# Mutating a nanobody against a GDP/GTP pyrophosphokinase

The starting design is a nanobody that meets its target, a GDP/GTP pyrophosphokinase sequence from Enterobacterales, with all three CDR loops and part of its framework. Every structure and every verdict on binding here comes from computation, not measurement.

Target sequence: MADSGEMLDEVRSQVFDDRVYVFTPKGDVVDLPAGSTPLDFAYHIHSDVGHRCIGAKIGGRIVPFTYQLQMGDQIEIITQKQPKP

Starting nanobody: QVQLVESGGGLVQAGGSLRLSCAASGFTSDDRIMAWYRQAPGKEREWVAAISWAEGDTRYADSVKGRFTISRDNAKNTVYLQMNSLKPEDTAVYYCNVLRVDEDGDLYDYWGQGTQVTVSA

Folding the sequences together gives this model.
């Protein structure tokens, strides 16, 4: 077996930044693959959050779902409104 | 001051189409999400579709995917809901909703008064 591919992947995990680290509004760190989007973040939190997601806010602004998350972004997922009495 | 005015509701036969409009005024930024909700008699209000104002990203409830299309006209500050292949279960009051983000990160929502859609068998 050519384990050099597996060893390179492990070295990439340890040496290269193939992850992006972002924050919830409360400051909790979330670890996602590089290239992740706000919708990927929403589903990572919980499938219900992903399903109910109608937008995301980063840096005080609503961002497109094609936005690629950047290291240190603080992400607030905006979900559909619940019924009110 | 923010105002939302829905129009385009009415009576239509099953299989027909309607286009709802929501004219919005009093907004000065793109930091908002506009949405349609509906409330059928005896049921809780439910989300139908949403569009982000700046980028035009859309999401739909499963019950309307492939039949309804949300869109916007930035110049007119108006959001639309094109409703095709209407069914009697689509009968409801349809409400326009806007979620706006202020500089403090707080979300404010605004609601229209609703427009009635009635789909006859």
């Amino acid at each position: 077996m050519a384990d050099s591919g597996e060893m390179l992947d492990e070295v990439r995990s340890q040496v290269f930044d193939d992850r992006v680290y972002v924050f919830t509004p409360k400051g909790d760190v979330v670890d996602l693959p590089a290239g992740s989007t706000p919708l990927d973040f929403a589903y990572h939190i919980h499938s219900d959050v992903g399903h109910r997601c109608i937008g995301a806010k980063i840096g005080g602004r609503i961002v497109p779902f094609t936005y690629q998350l950047q290291m240190g972004d603080q992400i607030e997922i905006i979900t559909q409104k619940q019924p009110k009495p | 001051q923010v105002q939302l005015v829905e129009s385009g509701g009415g009576l239509v036969q099953a299989g027909g189409s309607l286009r709802l409009s929501c004219a919005a005024s009093g907004f000065t930024s793109d930091d908002r999400i506009m949405a349609w909700y509906r409330q059928a008699p005896g049921k809780e209000r439910e989300w139908v579709a949403a569009i982000s104002w700046a980028e035009g990203d859309t999401r739909y409830a499963d019950s309307v995917k492939g039949r309804f299309t949300i869109s916007r006209d930035n110049a007119k500050n108006t959001v639309y809901l094109q409703m095709n292949s209407l069914k009697p279960e689509d009968t409801a009051v349809y409400y326009c909703n806007v979620l706006r983000v202020d500089e403090d990160g707080d979300l404010y929502d605004y609601w229209g008064q609703g427009t009635q859609v009635t789909v006859s068998a």

Residues are numbered sequentially along each chain, without an antibody numbering scheme.

The nanobody's CDR1 lies against target residues R61 and I62, and CDR2 covers P64 and F65. CDR3 runs past the target's strand residues K57 and I78 to K81, where framework residues Y37 and W111 join it. Each round mutates the baseline, meaning the best design so far.

## Round 1: I33L

Predicted binding worsens with I33L. In CDR1, I33 rests on a hydrophobic patch formed by the target's I54, I62 and I78, whereas the leucine variant cannot be placed reliably. Leucine is the same size but branches farther from the backbone, suggesting that shape matters here. I33 stays.

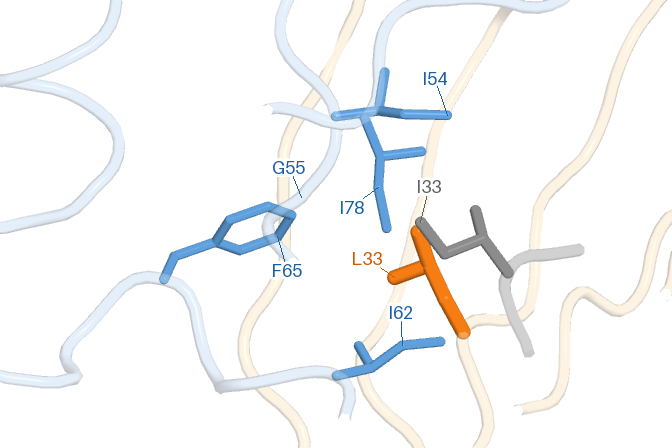
I33L beside target I54, I62 and I78, with the old side chain gray, the new one orange and target residues blue. Throughout, dashed lines are the polar contacts of just the one model drawn; only those that persist from model to model count as bonds in the text.

## Round 2: D57E

D57E leaves the nanobody's predicted potency about the same. In CDR2, D57 touches the target's P64 and F65 and hydrogen-bonds to the F65 backbone. The longer glutamate keeps all this and adds hydrogen bonding to target T66, yet the extra reach brings no clear benefit. The baseline keeps D57.

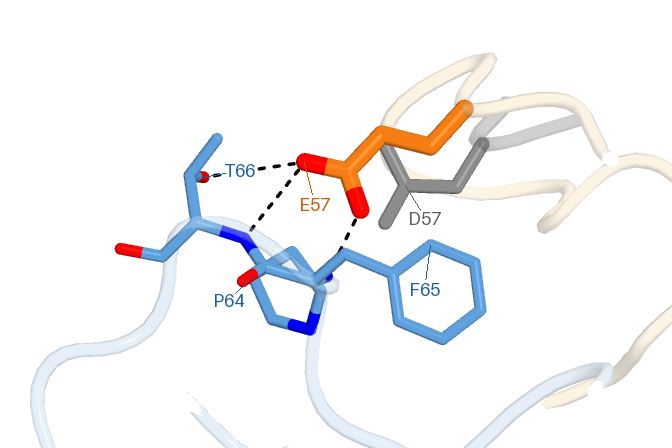
D57E with target P64, F65 and T66.

## Round 3: D109T

If D109T is applied, binding is expected to fall sharply. D109, in CDR3, forms a salt bridge with the target's K81. Neutral threonine cannot supply that charge pairing, a likely reason why the variant finds no dependable binding position. The mutation is dropped.

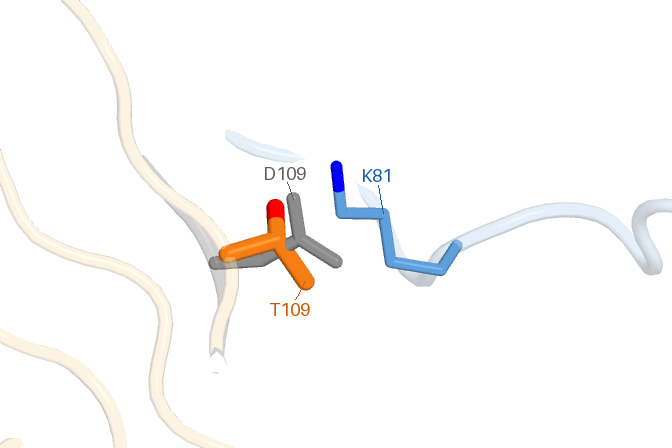
D109T, laid onto the baseline's pose, with target K81.

## Round 4: I33Y

Modelled binding worsens greatly with I33Y, and the complex becomes uncertain. Tyrosine brings a broad ring and a polar hydroxyl to where isoleucine meets the target's I54, I62 and I78. Together with the leucine result, this suggests a close-fitting site that suits isoleucine's shape. I33 again stays.

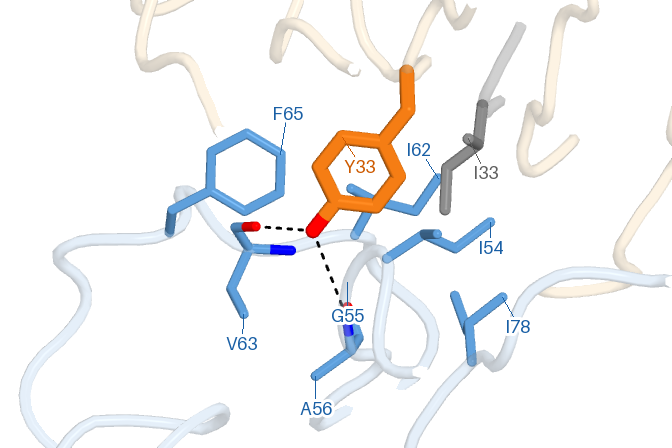
I33Y amid target residues including I54, I62, F65 and I78.

## Round 5: D106I

D106I renders the nanobody much less potent in the prediction, with no trustworthy placement on the target. D106, in CDR3, only grazes target K57, so direct contacts do not explain the loss. Aspartate may support the loop's turn or offer a favorable charge near the lysine. It is retained.

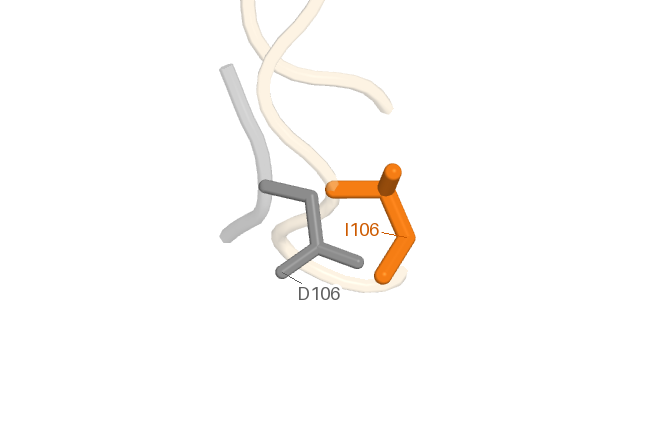
D106I laid onto the baseline's pose, with no target residue near enough to draw.

## Round 6: D31N

If D31N is applied, predicted binding goes up. In CDR1, D31 forms a salt bridge with target R61 and a hydrogen bond to the I62 backbone. Asparagine, whose amide can both donate and accept hydrogen bonds, engages the backbones of G60 and I62 while still lying against R61.

The neighboring nanobody residue D30 takes over the salt bridge. The loop thus appears to gain backbone recognition without giving up charge pairing. D31N enters the baseline.

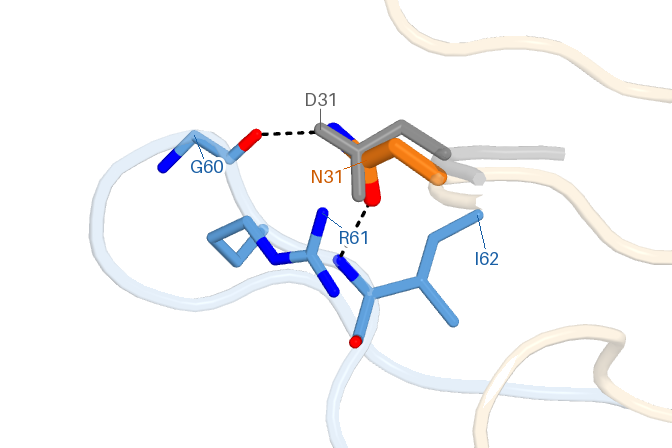
D31N with target G60, R61 and I62.

## Round 7: V101A

Computed binding worsens severely with V101A. This CDR3 valine sits against the target's K57, G60 and I62, while the alanine variant yields no convincing complex. Trimming the side chain to a methyl group probably leaves a gap in the packing. V101 remains.

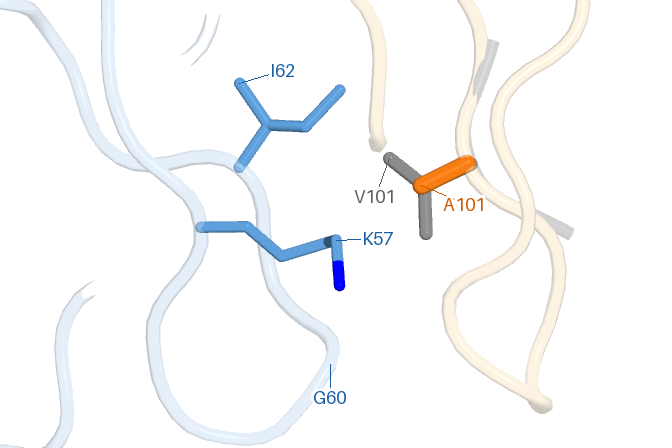
V101A with target K57, G60 and I62.

## Round 8: D57M

D57M is predicted to make the nanobody far less potent, and its position on the target becomes unclear. Methionine could cover the target's P64 and F65, but it is a poor substitute for a carboxylate that hydrogen-bonds to the F65 backbone. Glutamate preserves that bond and is tolerated, so the polar group seems important. D57 stays.

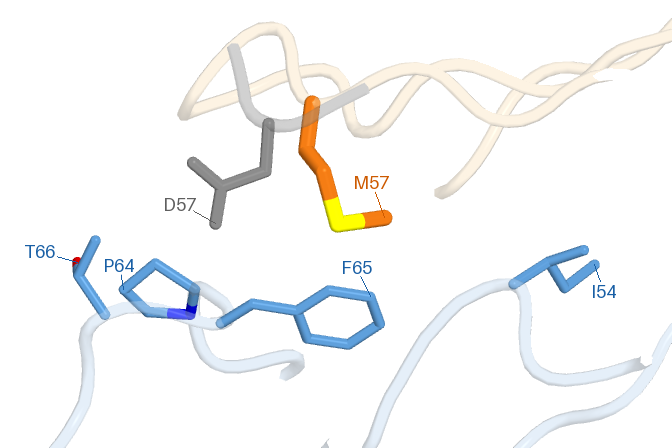
D57M with target I54, P64, F65 and T66.

## Round 9: D30Y

If D30Y is applied, expected binding drops steeply. Since round 6, D30 in CDR1 has supplied the salt bridge to target R61. Tyrosine removes the charge and adds bulk, either of which could explain why no reliable complex emerges. The baseline keeps D30.

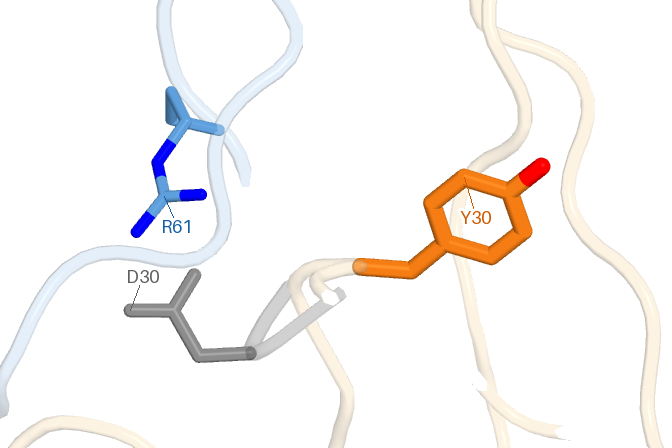
D30Y, laid onto the baseline's pose, with target R61.

## Round 10: L107Y

Predicted binding improves with L107Y. Leucine at this CDR3 position contacts the target's I78. Tyrosine keeps that contact, extends across K57 and E76, and hydrogen-bonds to E76. This strand surface mixes hydrophobic and charged groups, which plausibly suits a ring tipped with a hydroxyl. L107Y joins D31N in the baseline.

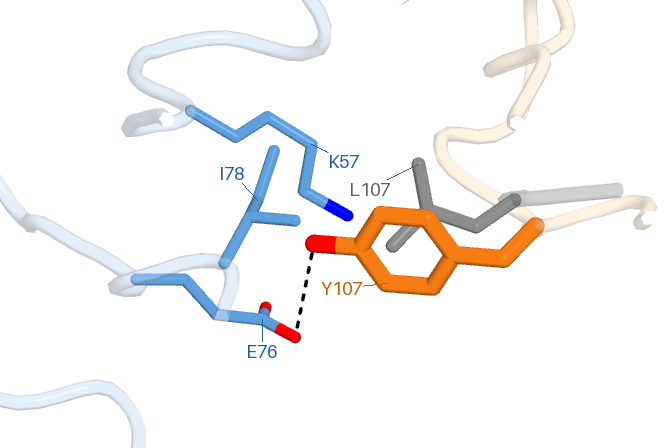
L107Y with target K57, E76 and I78.

## Round 11: E55W

E55W renders the nanobody much more potent in the model. The CDR2 glutamate touches only target P64. Tryptophan spreads over I62, V63 and P64 and hydrogen-bonds to the I62 backbone. A large ring likely suits this nonpolar stretch better than a charged side chain does.

Elsewhere, the nanobody's N31 now leans on target I62. Framework R45 gains a backbone-to-backbone hydrogen bond with target K84, although their positive charges also draw close. E55W is carried forward.

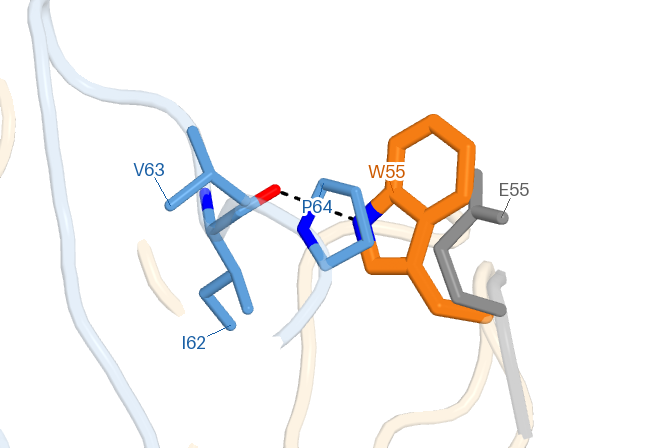
E55W with target I62, V63 and P64.

## Round 12: N31K

If N31K is applied, binding is predicted to go down a long way. Asparagine hydrogen-bonds to the target backbone at G60 and I62, but lysine merely brushes those residues. Also lost are the salt bridge from D30 to target R61, the contact of W55 with I62, and the backbone bond from R45 to K84. A long, positive side chain next to R61 probably unsettles the region. N31 is kept.

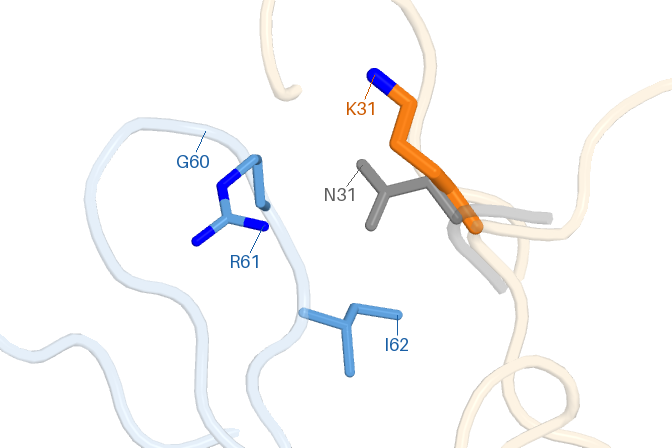
N31K with target G60, R61 and I62.

## Round 13: W55M

Modelled binding worsens with W55M. Methionine still reaches the target's I62, V63 and P64, but loses the hydrogen bond to the I62 backbone, and the distant R45 bond to K84 disappears too. Touching the same residues is apparently not enough, perhaps because a flexible chain covers them less well than a flat ring. W55 stays.

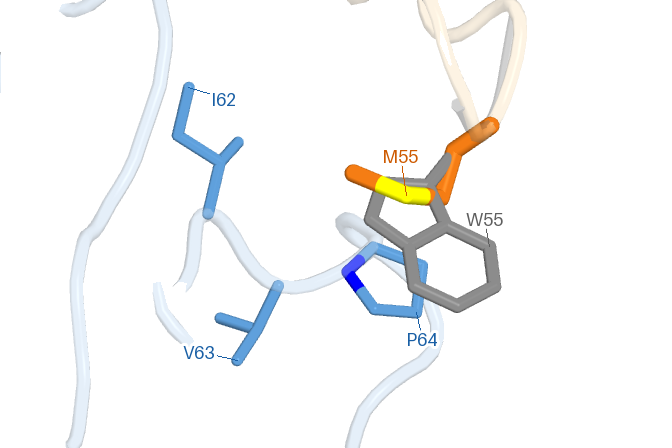
W55M with target I62, V63 and P64.

## Round 14: D57M

On the current baseline, D57M renders the nanobody less potent by prediction. This time the variant can be placed, with methionine against the target's P64, F65 and T66. The hydrogen bond to the F65 backbone is gone, as is the R45 bond to K84. The penalty is milder than in round 8, possibly because Y107 and W55 now help hold the complex together. D57 is retained.

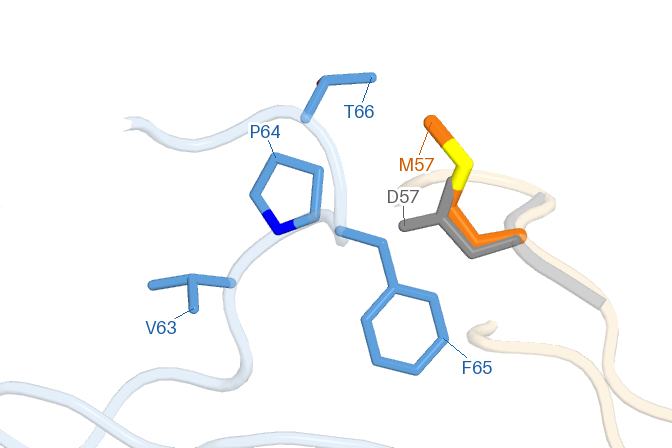
D57M with target V63, P64, F65 and T66.

## Round 15: D109E

If D109E is applied, computed binding stays about flat. Glutamate preserves both the packing and the salt bridge with target K81. Set beside the threonine result, this suggests that charge matters more than length.

The nanobody's R45 loses its backbone bond to target K84, along with the close approach of like charges, so losing that bond need not mean a worse prediction. The baseline keeps D109.

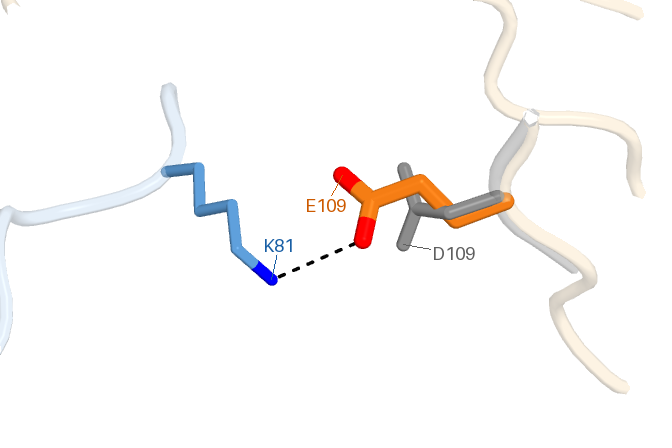
D109E with target K81.

## Round 16: D102E

Predicted binding holds with D102E. Either acid at this CDR3 position makes only glancing contact with target G60, so the extra length has little to act on. The R45 pairing with K84 again lapses with no evident cost. D102 remains.

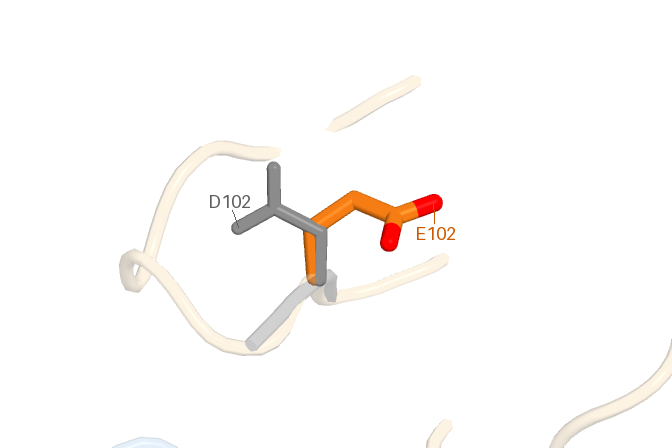
D102E, with no target residue close enough to draw.

## Round 17: W55F

W55F makes the nanobody neither more nor less potent in the prediction. Phenylalanine covers the target's V63 and P64 but gives up both the packing and the hydrogen bond at I62, and R45 parts from K84. Since phenylalanine suffices where methionine falls short, an aromatic ring seems to count for more than tryptophan's hydrogen bond. W55 stays in the baseline.

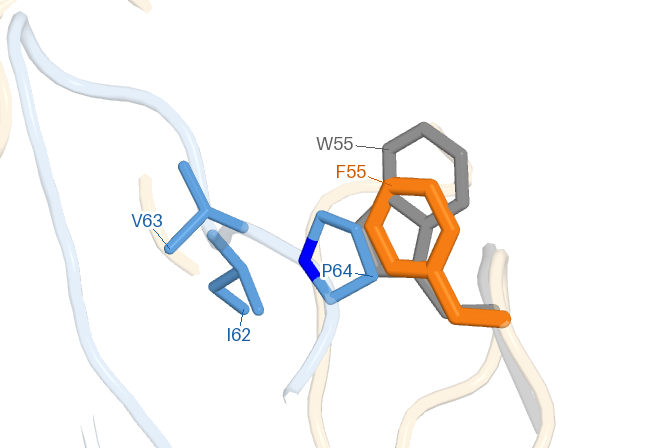
W55F with target I62, V63 and P64.

## Round 18: L99I

If L99I is applied, binding is expected to stay roughly level. In CDR3, leucine only skims the target's I78 and K81, while isoleucine settles against K81. Unlike position 33, this lightly engaged site appears to accept either branching pattern. L99 is kept.

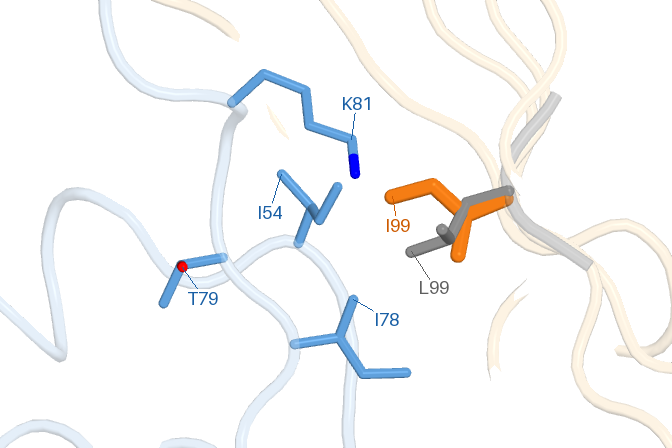
L99I with target I54, I78, T79 and K81.

## The resulting design

The best design is the baseline from round 11, carrying D31N, E55W and L107Y. It is predicted to bind far better than the starting nanobody, and its interface is modelled with confidence.

Final nanobody: QVQLVESGGGLVQAGGSLRLSCAASGFTSDNRIMAWYRQAPGKEREWVAAISWAWGDTRYADSVKGRFTISRDNAKNTVYLQMNSLKPEDTAVYYCNVLRVDEDGDYYDYWGQGTQVTVSA

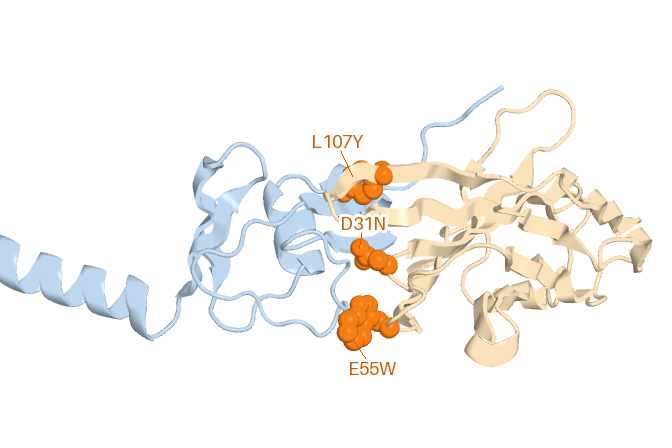
The final complex, with the target pale blue, the nanobody pale orange and the mutated side chains as orange spheres.

## What this target wants from a binder

The predictions favor closely fitted hydrophobic side chains at the center: the nanobody's I33 against target I54, I62 and I78, and V101 against K57 and I62. Beside them, they favor an aromatic ring at nanobody position 55, over target V63 and P64, and tyrosine at 107, spanning K57, E76 and I78.

Around this core, the models favor polar partners for exposed target backbone: asparagine at nanobody position 31 for G60 and I62, and either acid at 57 for F65. Acids at 30 and 109 pair with the target's R61 and K81. Aspartate is also preferred to isoleucine at 106, though its contacts do not show why. The nanobody's Y37, W47, R59 and W111 contribute contacts but remain untested.

The predictions argue against reshaping I33, shrinking V101, placing lysine at 31, using methionine at 55 or 57, and removing the acids at 30, 106 or 109. Conservative swaps at the lightly engaged positions 99 and 102 make little predicted difference.